Biochemist: The target is a DUF3223 domain-containing protein from Pseudomonadota, possibly just one domain of it, and the binder is a 75-residue minibinder.

Target: MAKAQPIEIAGHEFARKADALAFMKVMLNRYRPGDIVSTVDGAFLVEALKRHPDATSKIGPGVRNFEVRSADYGTQCFWILRTDGSEERFSYKKCV

Starting binder: GEENLSASILRFARSFRRSLRRMRRRGASKRELMRFHYRYMSALWDLYRQGKLTFEQYERLYREAVREFEAVAAQ

Backbone model:
Amino acid sequence: MAKAQPIEIAGHEFARKADALAFMKVMLNRYRPGDIVSTVDGAFLVEALKRHPDATSKIGPGVRNFEVRSADYGTQCFWILRTDGSEERFSYKKCV
Amino acid sequence: GEENLSASILRFARSFRRSLRRMRRRGASKRELMRFHYRYMSALWDLYRQGKLTFEQYERLYREAVREFEAVAAQ
């Protein structure tokens, strides 16, 4: 069996996937729908997004910043605000 | 009432803020400041996961660090 592998995102090393997921869940829940993600958290999310299986299409022409928006069942999720004005949501869970 | 943070954690937080301001005075780029900031964030997260900070203490220190970074980076 393969050992649990650390995950490094933006220079933060997480001992395992669950730690990275917990960190990003805490980050997401700092915001309310309509909030723009801070510059600090946004820089982390750019590095996380590069790990997404669809990273190329999600990033597109470039990421300007991020926003949090409402999702199903009273939840919320991150949205990519691209440099060309287009927008798309992503699942932080797919980034680990 | 105020939750007790250990003296060592309070010193760590003050040291981060002083170091960040010093780096900016010495001409550190925004990228260099961000890297230093993330090393501090990683340490706070580790303390929380180890049970050395409550969630409320972790969130307070996190928000204070973000505010400090934003103030310094805007200079």

What is the site like?

Structural biologist: It is mostly helical. The target offers nonpolar A22, F23, V26, V40, A43 and F44, charged D19, R30 and D41, and a strand carrying H12, E13 and F14. The binder meets it with its second and third helices. All the structures and binding outcomes here are computed, not measured.

Biochemist: Each round makes a substitution in the binder's running best, initially the starting design. Does W45→F improve complementarity with the target?

Structural biologist: No, predicted binding is far worse. W45, on helix 2, lies against the target's H12, F14, A22, F23 and V26. With phenylalanine there is no reliable docked structure, so I can only infer that one ring covers too little of that patch.

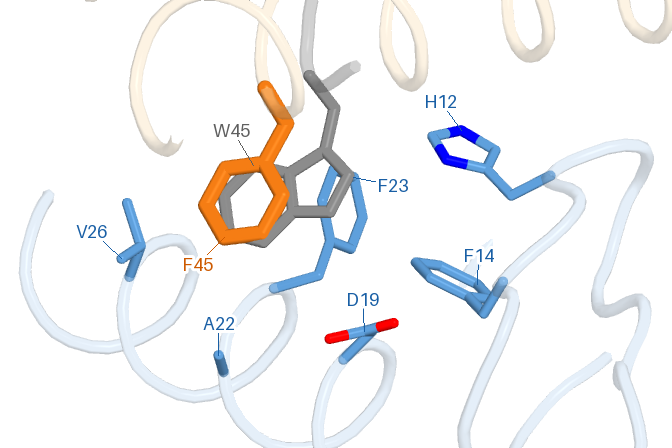
W45→F beside target H12, F14, D19, A22, F23 and V26, with the old side chain gray, the new one orange and target residues blue. Dashes in these pictures mark polar contacts in a single prediction; the text counts only contacts that most of the models share.

Biochemist: What does W45→M do to binding?

Structural biologist: It greatly weakens predicted binding, and again the binder cannot be placed with confidence. Methionine is nonpolar and flexible, but probably cannot replace tryptophan's broad, rigid face.

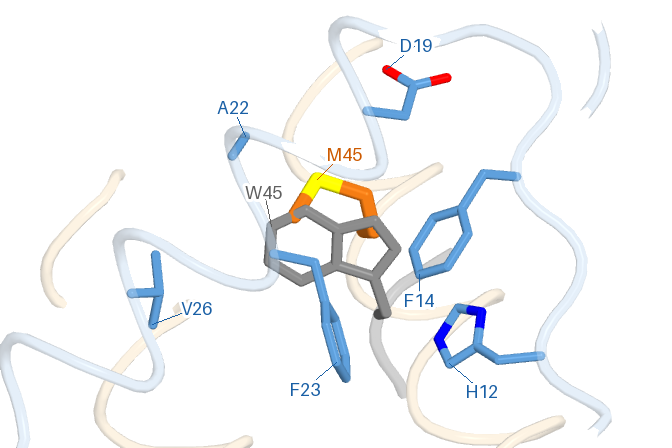
W45→M with target H12, F14, D19, A22, F23 and V26.

Biochemist: Could you check whether Y38→H gives the target a stronger partner?

Structural biologist: Yes, a far stronger one is predicted. Y38, on helix 2, touches the target's V40 and F44 and hydrogen bonds to the backbone of both. Histidine still touches both, keeps the bond to V40 and adds contact with the target's H12, which the binder's W45 loses. The smaller polar ring may fit this spot more comfortably. This becomes the running best.

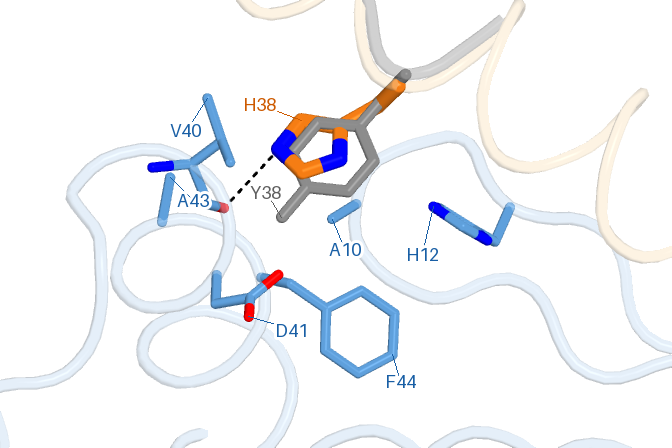
Y38→H with target A10, H12, V40, D41, A43 and F44.

Biochemist: Is the F36→H variant a stronger or weaker binder than that?

Structural biologist: Neither, it is predicted to be about on par. Position 36 is on helix 2, but neither ring makes lasting contact with the target, which likely explains the indifference. F36 stays.

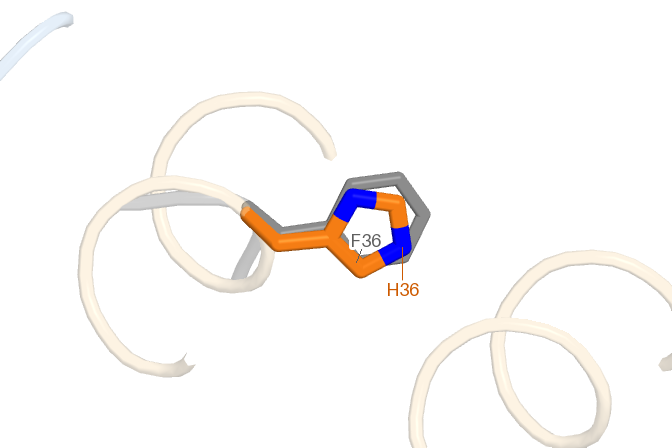
F36→H, with no target residue close enough to draw.

Biochemist: Does W45→L improve the fit?

Structural biologist: No, computed binding worsens sharply. In the running best, W45 rests on the target's F14, A22, F23 and V26, whereas leucine yields no trustworthy complex. Nonpolar character alone seems insufficient.

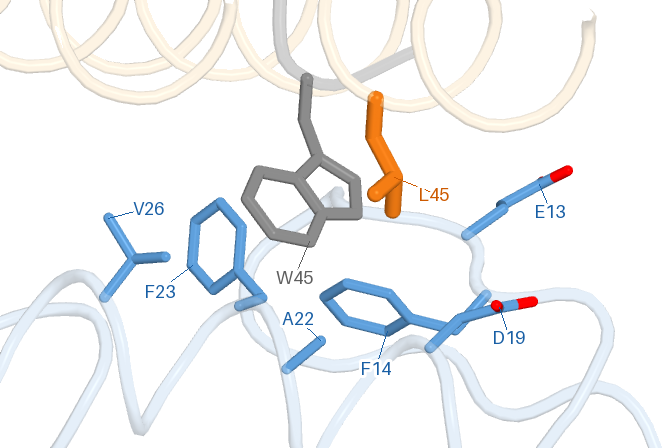
W45→L with target E13, F14, D19, A22, F23 and V26.

Biochemist: What does W45→Y do?

Structural biologist: It weakens predicted binding greatly, leaving the binder's placement uncertain. Tyrosine is aromatic and can donate a hydrogen bond, but its shape differs. Since phenylalanine, methionine and leucine fare similarly, the patch appears to need tryptophan's fused rings. W45 stays.

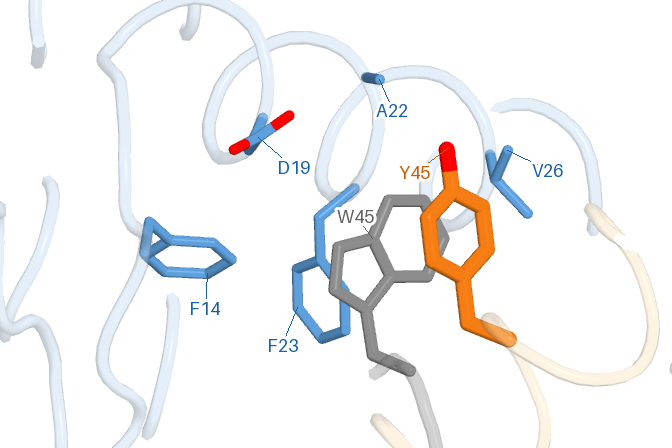
W45→Y with target F14, D19, A22, F23 and V26.

Biochemist: Does Y48→L give the target a stronger partner?

Structural biologist: No, an equivalent one in the predictions. Neither residue at this helix 2 position steadily engages the target. Elsewhere, the binder's Y62 gains contact with the target's F23, while its H38 loses contact with H12, to no net effect. Y48 stays.

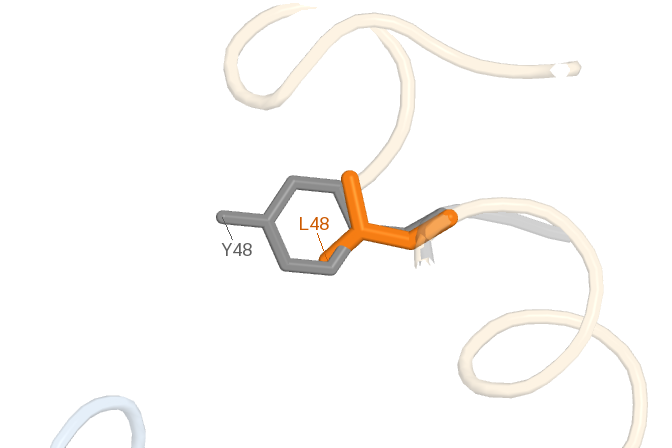
Y48→L, with no target residue near enough to show.

Biochemist: Is the Y62→D variant stronger or weaker than the running best?

Structural biologist: Weaker, as modelled. Y62, on helix 3, lies against the target's R30 and D41 and hydrogen bonds to both. Aspartate forms a salt bridge with R30 but loses D41, and the binder's E59 loses its own bridge to R30. There are also shifts around the binder's H38 and W45. The new charge pair apparently displaces an existing one without replacing tyrosine's reach, so Y62 stays.

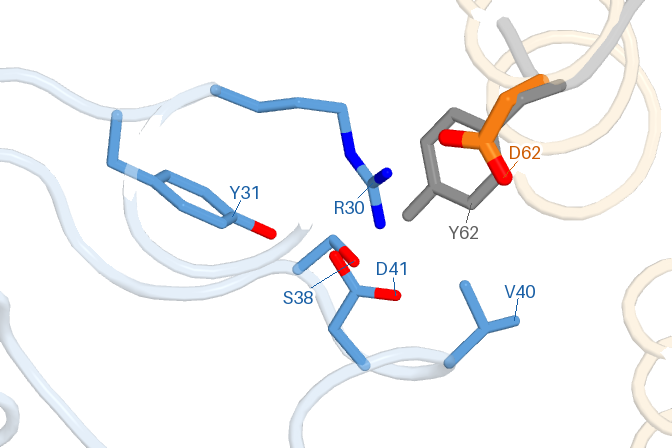
Y62→D with target R30, Y31, S38, V40 and D41.

Biochemist: Does E59→D improve complementarity?

Structural biologist: No, predicted binding is essentially unchanged. The shorter acid still makes the salt bridge from helix 3 to the target's R30, although the binder's Y62 loses its hydrogen bond to that arginine. Either length of acid seems to serve, and E59 stays.

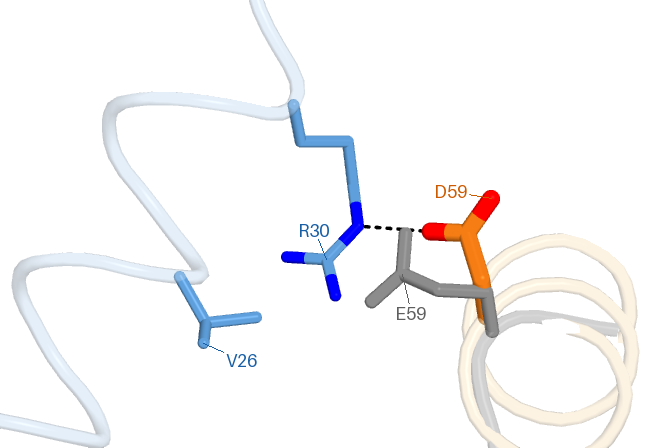
E59→D with target V26 and R30.

Biochemist: What does S42→E do to binding?

Structural biologist: Nothing notable; computed binding holds steady. S42, on helix 2, touches the target's H12. Glutamate keeps that contact and adds a hydrogen bond to the backbone of E13. However, the binder's H38 trades H12 for A10 and A43, W45 trades F14 for H12, and Y62 loses its bond to R30. Gains and losses may cancel, and S42 stays.

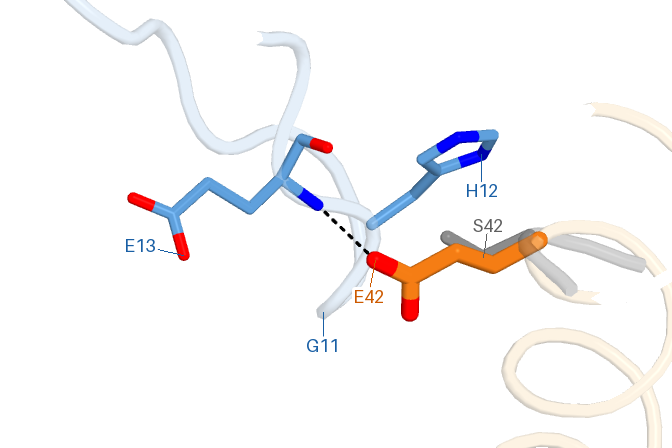
S42→E with target G11, H12 and E13.

Biochemist: Can you check whether Y62→F makes a stronger partner?

Structural biologist: No, a much weaker one is predicted, with no dependable binding arrangement. Phenylalanine lacks only the hydroxyl that bonds to the target's R30 and D41. Since the R30 bond disappears harmlessly in other variants, I suspect the D41 bond matters more. Aspartate loses that too, but its salt bridge may partly compensate. Y62 stays.

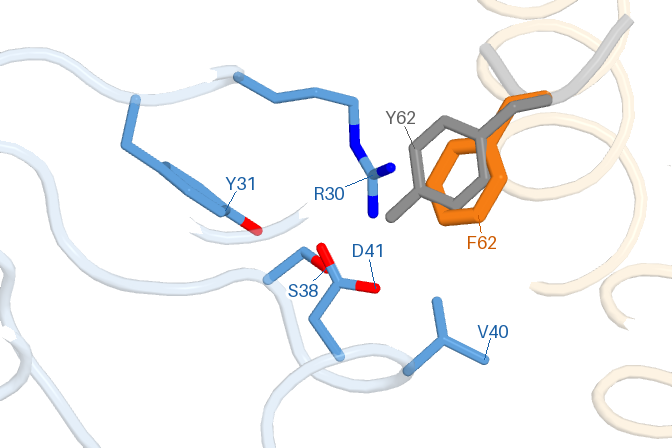
Y62→F with target R30, Y31, S38, V40 and D41.

Biochemist: Is the S42→N variant stronger or weaker?

Structural biologist: Neither, the prediction is about level. Like glutamate, asparagine keeps contact with the target's H12 and bonds to the E13 backbone. The binder's H38 gains a bond to the A10 backbone and contact with A43, while Y62 loses its bond to R30. An extra hydrogen bond may gain little when it replaces one to water. S42 stays.

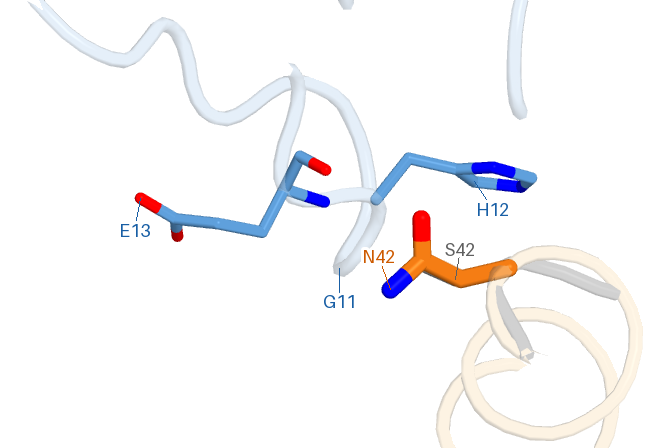
S42→N with target G11, H12 and E13.

Biochemist: Does E59→M improve the match with the target?

Structural biologist: No, predicted binding becomes much worse. Methionine touches the target's R30 but cannot form the salt bridge, and the binder's H38 exchanges H12 for A43. With aspartate tolerated here, negative charge looks like the important property. E59 stays.

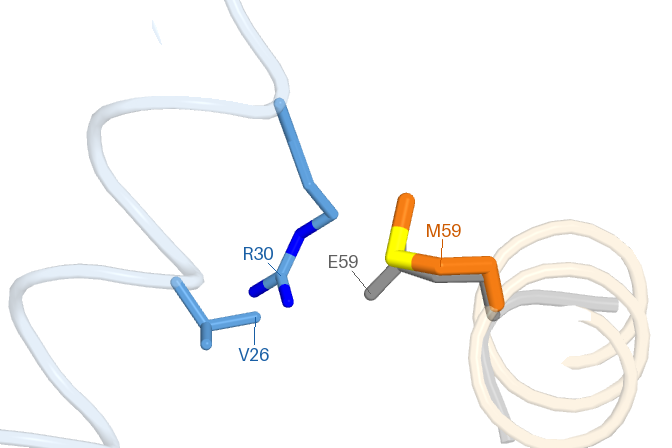
E59→M with target V26 and R30.

Biochemist: What does R49→P do?

Structural biologist: It weakens modelled binding a great deal. R49 forms a salt bridge with the target's D19, whereas proline makes no persistent contact. The binder's S42 gains a bond to the E13 backbone, and Y62 loses its bond to R30. Proline also lacks the backbone NH that helix 2 would use, so lost charge and helix distortion could both contribute. R49 stays.

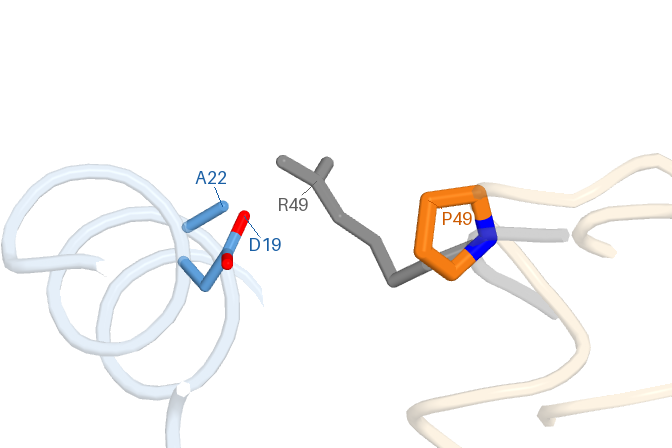
R49→P with target D19 and A22.

Biochemist: Does D46→E give the target a stronger partner?

Structural biologist: No, a comparable one is expected. D46, on helix 2, only grazes the target's E13, and glutamate finds no stable contact. There seems little to lose here, and D46 stays.

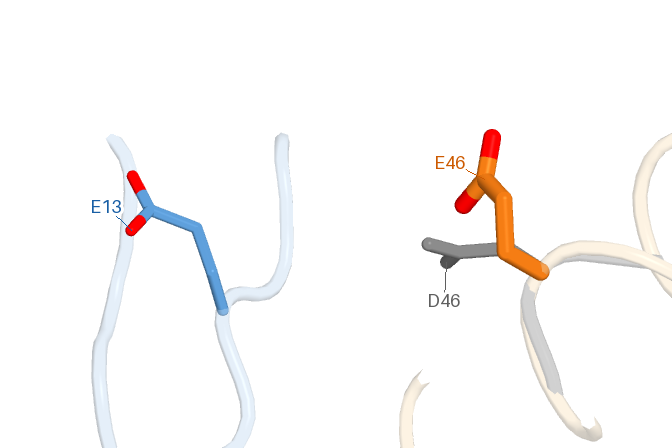
D46→E with target E13.

Biochemist: Is the H37→V variant stronger or weaker than the running best?

Structural biologist: Stronger, by the prediction. Both side chains touch the target's V40 from helix 2. With valine, the binder's M41 also reaches V40, and Y62 gains contact with F23 while losing its bond to R30. A compact nonpolar residue plausibly suits V40 better and lets its neighbours settle closer. This becomes the running best.

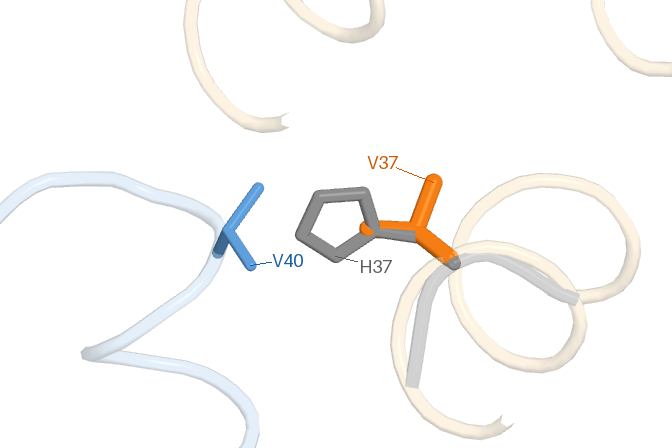
H37→V with target V40.

Biochemist: Which design is best overall?

Structural biologist: The one carrying Y38→H + H37→V. It is predicted to bind far better than the start, with a confidently modelled interface.

Final binder: GEENLSASILRFARSFRRSLRRMRRRGASKRELMRFVHRYMSALWDLYRQGKLTFEQYERLYREAVREFEAVAAQ

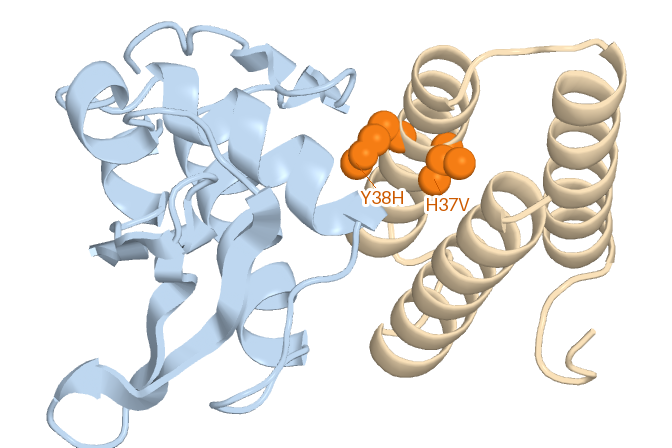
The whole final complex, with the target pale blue, the binder pale orange and side chains that differ from the start as orange spheres.

Biochemist: So what does this target want from a binder?

Structural biologist: The predictions favor tryptophan at binder position 45, covering the target's F14, A22, F23 and V26 and, in the final model, hydrogen bonding to D19. They favor histidine over tyrosine at 38, touching F44 and bonding to H12 and the V40 backbone. Valine is preferred to histidine at 37, joining the binder's M34, M41, V66 and F69 around the target's V40, though those other positions are untested.

On the polar side, they favor tyrosine at 62 with its hydroxyl on the target's D41, an acid at 59 facing R30, and arginine at 49 facing D19, although only proline is compared there. Binder positions 36, 42, 46 and 48 tolerate the substitutions tried without gaining from them. The predictions argue against a smaller residue at 45, losing the tyrosine hydroxyl at 62, removing the charge at 59, and placing proline at 49.